Scientist: The target is the receptor-binding domain of mouse Ephrin-A1: ADRHIVFWNSSNPKFREEDYTVHVQLNDYLDIICPHYEDDSVADAAMERYTLYMVEHQEYVACQPQSKDQVRWNCNRPSAKHGPEKLSEKFQRFTPFILGKEFKEGHSYYYISKPIYHQESQCLKLKVTVNGKITHNPQAHVNP

The starting design is a 64-residue minibinder: PAARALLRLRFASPAAEELYRRYREYYRENMADDDASEEMLEYQIAQQFQLFYPKFVVEEEEEQ

Folding the sequences together gives this model.
């Protein structure tokens, strides 16, 4: 299983792409790394802080979550002495816990953020596509 | 325990506390990577649990 890393901050140029996408296999991990500032080079009021949401495609396009139930993580400790906060997701099909999201091969999942204190004109958003087993679909339809 | 806890949870019931212990064990076995400090790992577990099971946690004020 592979571990994929996304740095969630406005200086990451991947977020300026229209469809920043990470491709994962089932049972891979995604680590979303919150903004983190080790010294006082950035004033506290300027530090980026985000609420992260897992949303449906329409909310991803609009960059607008519909409810607090979609909150996946809070990036709210940008000066933590023990390193950056991170949200870790395992893209597994089944989980023993309701809060552990179940992920399906061939499907895409969407994350967006909203700043907590700072103003952000850019929508930071991410698409994650779980690569699927395509053994039972496209070839059967092509040939009569 | 000289290190300050980043987040301490209070649970609504003993059953909620037991659910947290099971979640913590699951997270450590299946979700954690090798690079997180022990304090940050505990914070990640606690924050994710309270976000997903808010009814099982009594909110606790942060220390000043």
């Amino acid at each position: 299983a592979d571990r994929h890393i996304v740095f969630w901050n406005s200086s990451n140029p991947k977020f300026r792409e229209e469809d920043y996408t990470v491709h994962v296999q089932l049972n891979d991990y995604l680590d979303i790394i919150c903004p983190h500032y080790e010294d006082d080079s950035v004033a506290d009021a300027a530090m980026e802080r985000y609420t992260l949401y897992m949303v449906e495609h329409q909310e991803y396009v609009a960059c607008q979550p519909q409810s607090k139930d979609q909150v996946r993580w809070n990036c709210n400790r940008p000066s933590a002495k023990h390193g950056p906060e991170k949200l870790s997701e395992k893209f597994q099909r089944f989980t023993p816990f309701i809060l552990g999201k179940e992920f399906k091969e061939g499907h895409s999942y969407y994350y967006i953020s909203k700043p907590i204190y700072h103003q952000e004109s850019q929508c930071l958003k991410l698409k994650v596509t779980v690569n699927g087993k395509i053994t039972h679909n496209p070839q059967a339809h092509v040939n009569p | 325990p000289a290190a300050r806890a980043l987040l301490r949870l209070r649970f609504a019931s003993p059953a909620a506390e037991e659910l947290y212990r099971r979640y913590r064990e699951y997270y450590r076995e299946n979700m954690a990577d090798d690079d997180a400090s022990e304090e940050m790992l505990e914070y990640q577990i606690a924050q994710q649990f309270q976000l997903f099971y808010p009814k099982f946690v009594v909110e606790e004020e942060e220390e000043q």

Where do they meet?

Colleague: The binder's first helix lies against target residues Ser88 to Lys90 and the loop carrying Phe97. Its second helix covers the target's Arg72 and Trp73 strand and the loop around His82. All the structures and binding effects here come from computation rather than measurement.

Scientist: The first mutant swaps binder Glu39 to Asp, Met40 to Glu and Gln48 to Glu. Glu39 hydrogen-bonds to target His82, Met40 rests on target Pro84, and Gln48 grazes target Trp73, Leu87 and Ser88. What happens?

Colleague: It is predicted to be harmful. No reliable pose emerges, so contacts cannot explain why. The starting design remains the current lead.

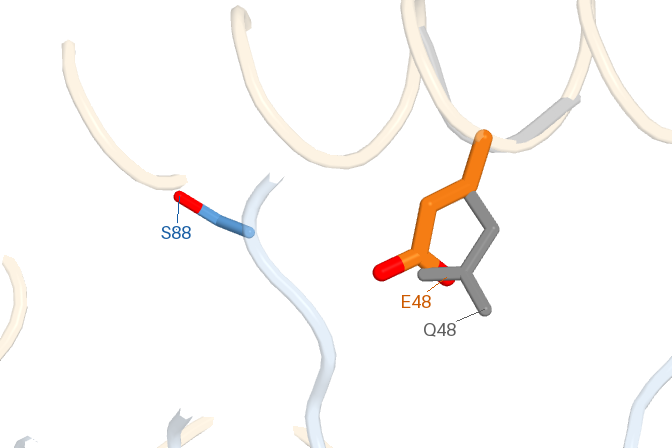
Gln48 to Glu near target Ser88, with the old binder laid onto the new pose, the old side chain gray, the new one orange and target residues blue. Each close-up shows one of several predicted models, with close polar atoms joined by dashes; only those that persist from model to model count as bonds in the text.

Scientist: What about Asn30 to Trp with Glu39 to Asn? Asn30 has a backbone hydrogen bond to target Tyr29, and Glu39 meets target His82.

Colleague: That pair is predicted to be harmful, and its placement is too uncertain to explain the loss.

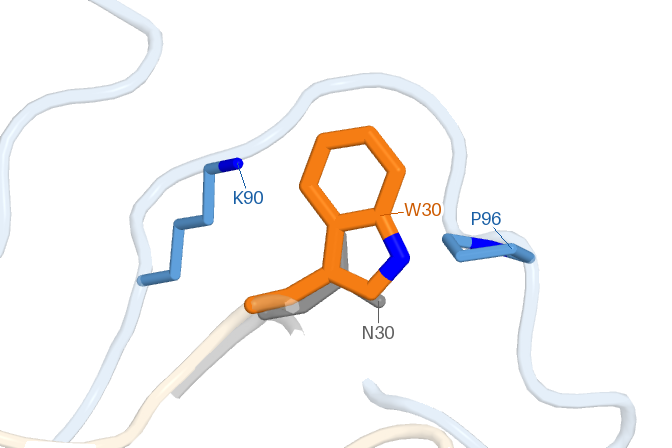
Asn30 to Trp, with target Lys90 and Pro96.

Scientist: Next come Met31 to Tyr and Phe52 to Asn. Met31 covers target Ser88, Glu89 and Lys90, with a backbone bond to Arg3, while Phe52 leans on target Arg72.

Colleague: This is predicted to be helpful and becomes the current lead. Tyr31 keeps those contacts and adds a hydrogen bond to target Gln92, while Asn52 hydrogen-bonds to target Arg72. Both may suit these polar neighbors better than purely greasy side chains, but their effects cannot be separated.

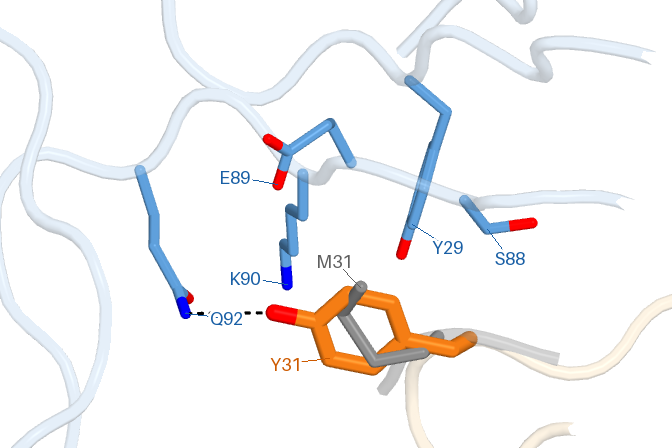
Met31 to Tyr, with target Tyr29, Ser88, Glu89, Lys90 and Gln92.

Scientist: From there, how do Asn30 to Glu and Gln48 to Glu fare? The old residues touch target Tyr29 and Trp73, respectively.

Colleague: Together they are predicted to be harmful, with no dependable pose to interpret.

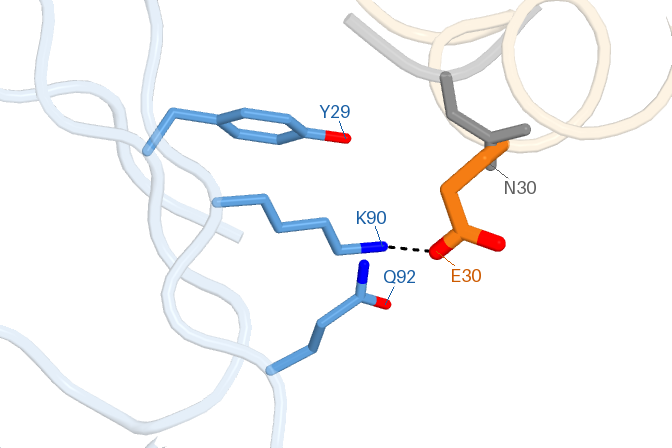
Asn30 to Glu, with target Tyr29, Lys90 and Gln92.

Scientist: Consider Tyr23 to Leu, Leu51 to Trp and Tyr53 to Gln. Tyr23 meets target Phe97, Leu51 meets target Trp73, and Tyr53 meets target Phe97 and Leu99.

Colleague: This mutant is predicted to be very harmful and has no clear placement. Losing two rings beside the target's hydrophobic loop could matter, as could losing leucine's fit against its Trp73.

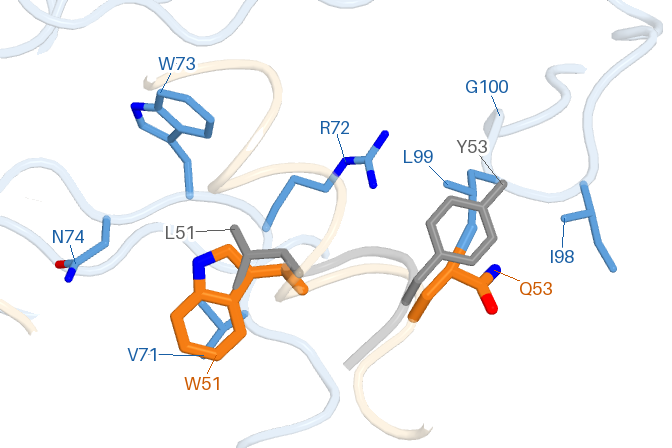
Leu51 to Trp and Tyr53 to Gln, with target Val71 to Asn74 and Ile98 to Gly100.

Scientist: Suppose Asn30 to Glu and Gln48 to Glu come with Gln50 to Val. The first two sit at target Tyr29 and Trp73, and Gln50 has no lasting contact.

Colleague: The trio is predicted to be harmful. Glu30 and Glu48 form salt bridges with target Lys90 and Arg72, but the binder shifts and loses backbone bonds to target Arg3 and Arg77. Those losses may outweigh the new charge pairs.

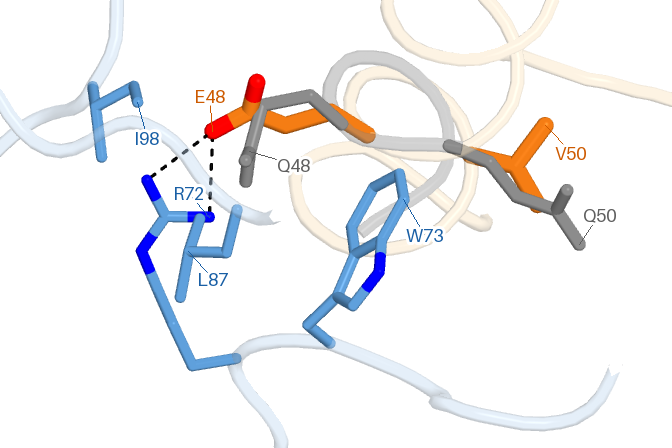
Gln48 to Glu and Gln50 to Val, with target Arg72, Trp73, Leu87 and Ile98.

Scientist: And Tyr27 to Ser with Tyr31 to Gln? Tyr27 brushes target Ser88, while Tyr31 covers target Ser88 to Lys90 and bonds to Arg3 and Gln92.

Colleague: These swaps are predicted to be harmful. Without a trustworthy pose, it is only an inference that this target strand prefers a broad ring against it.

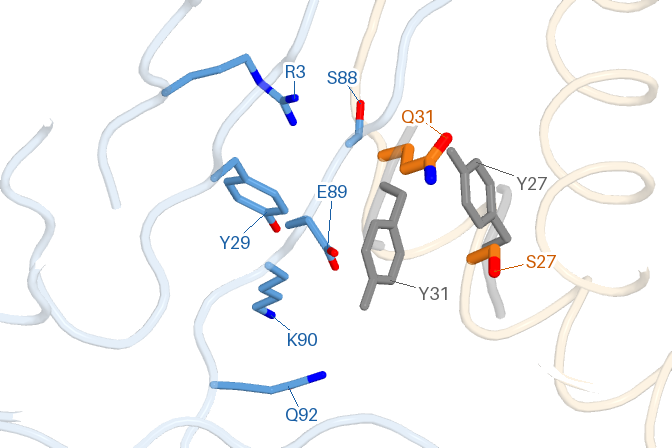
Tyr31 to Gln and Tyr27 to Ser, with target Arg3, Tyr29, Ser88 to Lys90 and Gln92.

Scientist: How about Leu51 to Glu and Gln64 to Asp? Leu51, in the second helix, rests on target Trp73, and Gln64, at the binder's tail, makes no consistent contact.

Colleague: The pair is predicted to be very harmful, and no convincing pose results. Putting a charge where leucine covered an aromatic ring is the likelier cause, though the tail swap cannot be excluded.

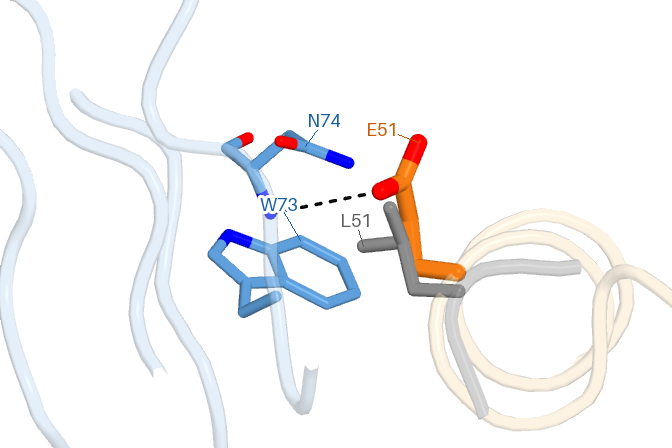
Leu51 to Glu near target Trp73 and Asn74, with the old binder laid onto the new pose.

Scientist: What of Ser37 to Leu and Glu39 to Thr? Ser37, in the loop between the helices, just reaches target His82, and Glu39 lies against it.

Colleague: The result is predicted to be harmful. Both new residues contact His82, and binder Asp35 gains a salt bridge to target Lys86. However, binder Leu19 leaves target Phe97, and binder Asp33 loses a salt bridge to target Arg3, which may be a poor trade.

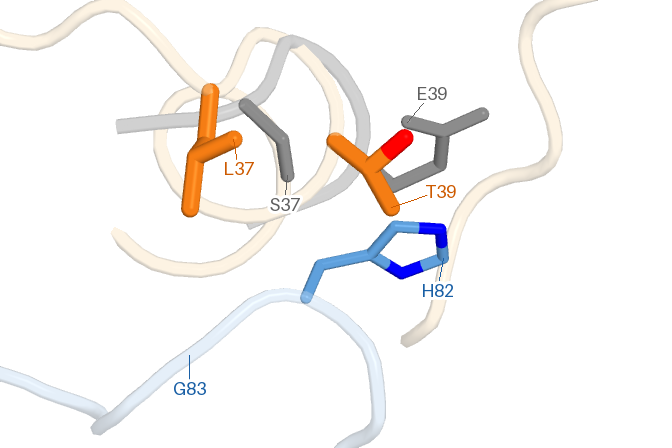
Ser37 to Leu and Glu39 to Thr, with target His82 and Gly83.

Scientist: Take Ala36 to Ile, Gln47 to Lys and Glu62 to Val. Ala36 has no regular partner, Gln47 lies on target Trp73 and hydrogen-bonds to Asn74, and Glu62 skims target Arg77.

Colleague: Predicted to be helpful, all three pass into the current lead. Lys47 keeps the glutamine's contacts and adds a salt bridge to target Glu85. Ile36 only grazes target Lys86, and Val62 has no stable contact. Lysine plausibly fits because its long chain covers the ring while its charged tip reaches the acid, but no mutant tests it alone.

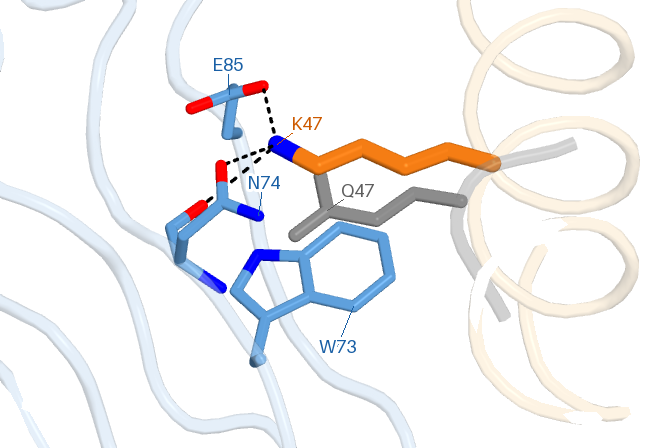
Gln47 to Lys, with target Trp73, Asn74 and Glu85.

Scientist: What follows from Asn30 to Glu with Gln48 to Lys? Asn30 now rests on target Tyr29, with backbone bonds to Arg3 and Ser88, and Gln48 lightly meets target Trp73 and Ser88.

Colleague: They are predicted to be harmless but no improvement, so the current lead stands. Glu30 pairs with target Lys90. Lys48 hydrogen-bonds to the backbone of target Ser88 but sits near the like charge of Arg72, so gains and costs may cancel.

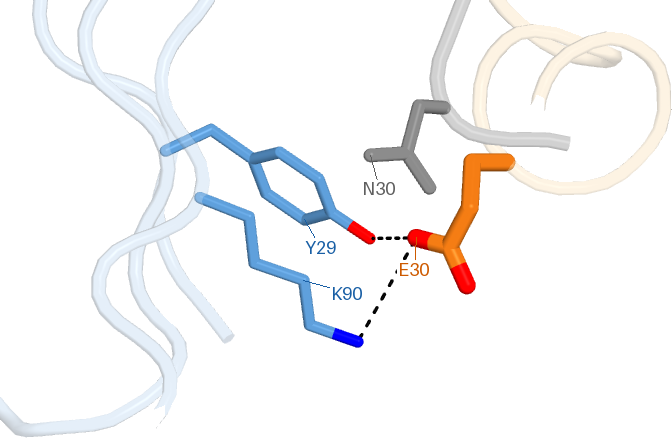
Asn30 to Glu near target Tyr29 and Lys90, with the old binder laid onto the new pose.

Scientist: And Arg22 to Ala, Tyr23 to Phe and Gln48 to Glu? In the first helix, Arg22 brushes target Phe97 and Tyr23 presses against it. Gln48 just reaches target Trp73 and Ser88.

Colleague: This set is predicted to be slightly helpful and gives the new current lead. Ala22 and Phe23 both contact target Phe97, which may prefer nonpolar neighbors. Glu48 lies on target Trp73 and forms a salt bridge with Arg72. It also appears in mutants that fare worse, so that bridge is no guarantee of a gain.

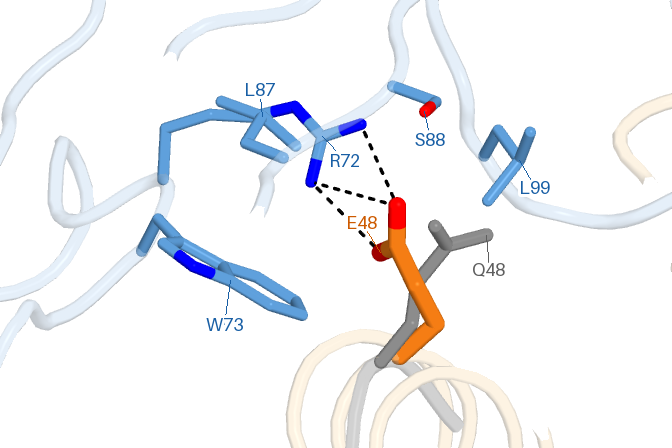
Gln48 to Glu, with target Arg72, Trp73, Leu87, Ser88 and Leu99.

Scientist: Along the second helix, what about Glu48 to Gln, Leu51 to Ile and Asn52 to Leu? Glu48 pairs with target Arg72, Leu51 covers target Trp73, and Asn52 now touches target Ile98 and Leu99.

Colleague: The combination is predicted to be harmless, leaving the current lead in place. Gln48 trades the salt bridge for a hydrogen bond to the backbone of target Arg72. Ile51 spans target Val71 to Trp73, and Leu52 meets target Leu99. Side chains of similar size seem able to preserve this patch.

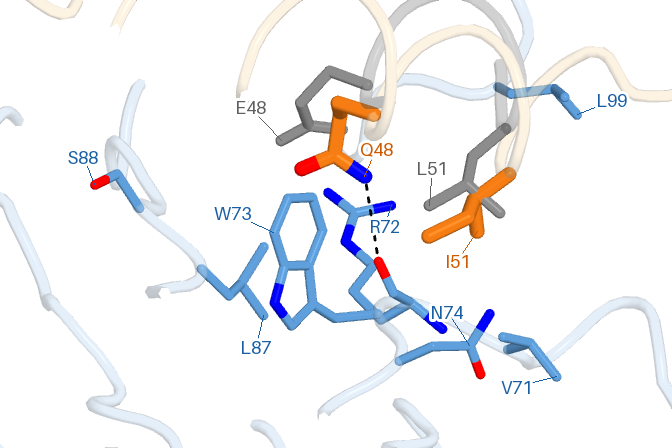
Glu48 to Gln and Leu51 to Ile, with target Val71 to Asn74, Leu87, Ser88 and Leu99.

Scientist: Suppose Asn52 to Leu comes with Met40 to Glu. Asn52 sits at target Ile98 and Leu99, and Met40 now leans on target His82.

Colleague: That mutant is predicted to be harmful. Both positions keep their partners, and Glu40 adds a hydrogen bond to His82, so the local contacts do not explain it. Elsewhere, binder Tyr31 loses its backbone bond to target Arg3.

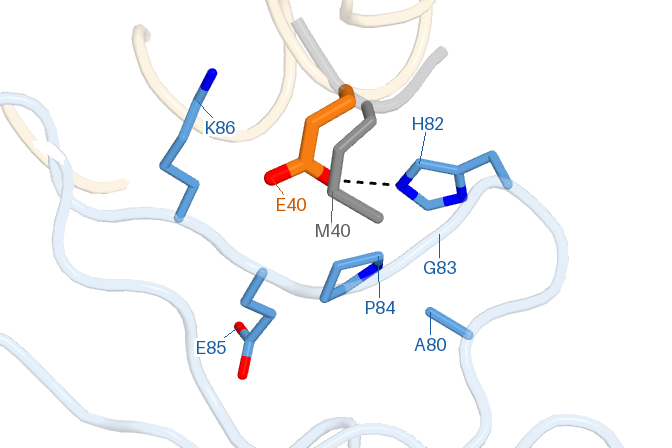
Met40 to Glu, with target Ala80 and His82 to Lys86.

Scientist: How do Ala22 to Ile, Met40 to Arg and Glu63 to Ala fare? Ala22 touches target Phe97, Met40 touches target His82, and Glu63, in the tail, has a backbone bond to target Arg77.

Colleague: They are predicted to be harmful. Arg40 hydrogen-bonds to the target backbone at His82 and Pro84, but the binder moves, Ile22 scarcely reaches target Phe97, and Ala63 loses its hold. The displacement may cost more than the new bonds supply.

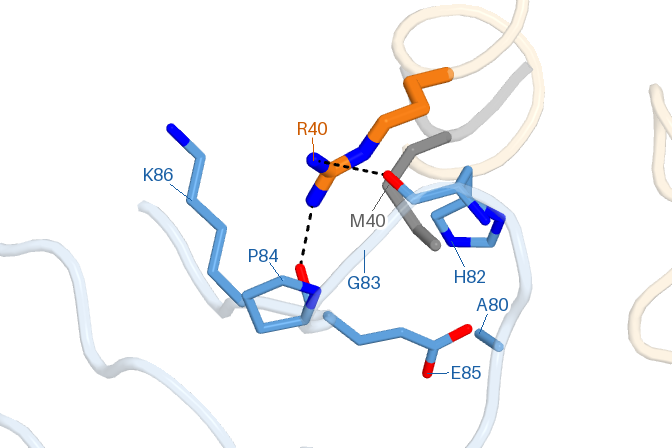
Met40 to Arg, with target Ala80 and His82 to Lys86.

Scientist: What about Ala2 to Pro with Asn30 to Glu? Ala2, in the opening loop, has no persistent contact, and Asn30 has a backbone bond to target Tyr29.

Colleague: Together these are predicted to be harmful. Pro2 has no regular partner either, while Glu30 keeps the backbone bond and pairs with target Lys90. Binder Leu19 and Phe23 both come off target Phe97, and that lost packing may outweigh the salt bridge.

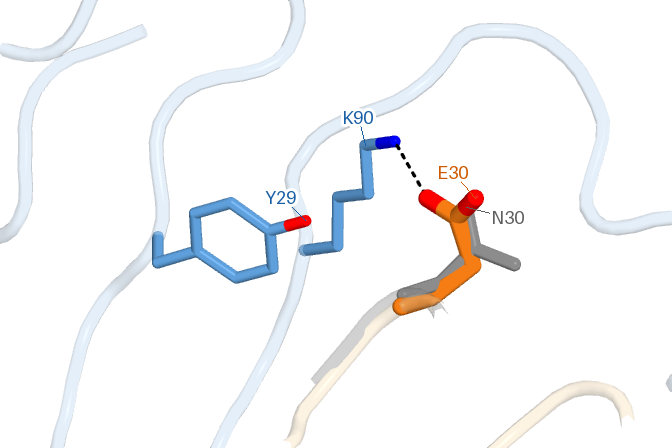
Asn30 to Glu, with target Tyr29 and Lys90.

Scientist: Which design comes out best overall?

Colleague: The current lead, carrying Arg22 to Ala, Tyr23 to Phe, Met31 to Tyr, Ala36 to Ile, Gln47 to Lys, Gln48 to Glu, Phe52 to Asn and Glu62 to Val. It is predicted to be far better than the start, with moderate confidence in its interface. Its sequence is: PAARALLRLRFASPAAEELYRAFREYYRENYADDDISEEMLEYQIAKEFQLNYPKFVVEEEVEQ

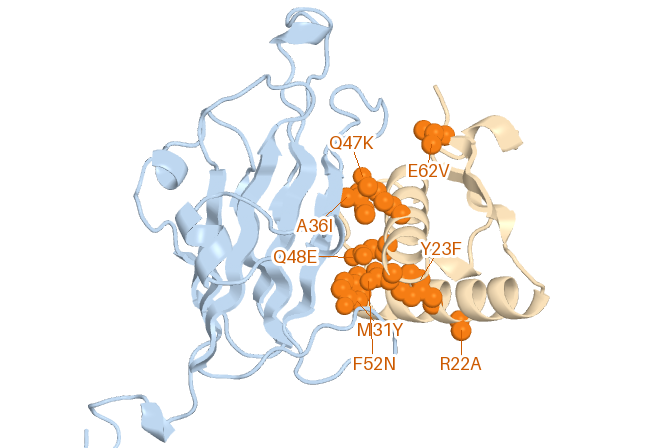
The whole final complex, with the target pale blue, the binder pale orange and side chains that differ from the start as orange spheres.

Scientist: So what does this target want from a binder?

Colleague: The predictions favor covering two aromatic residues of the target. Binder Leu19, Ala22, Phe23 and Tyr26 gather around its Phe97, and a medium aliphatic residue at binder position 51, leucine or isoleucine, sits on its Trp73. They also favor Tyr31 across target Ser88 to Lys90 and Lys47 reaching target Asn74 and Glu85. Binder position 48 accepts glutamate or glutamine beside target Arg72, and position 52 takes asparagine, with leucine giving mixed results.

Because the swaps come in groups, the warnings are inferences too. The predictions disfavor a charge or a bulky ring at binder position 51, removing the rings at 23, 27, 31 and 53, and replacing Glu39 or Met40 beside target His82. Glutamate at binder position 30 never accompanies a gain, even when it pairs with target Lys90. Added salt bridges seem to be favored only when the surrounding packing survives.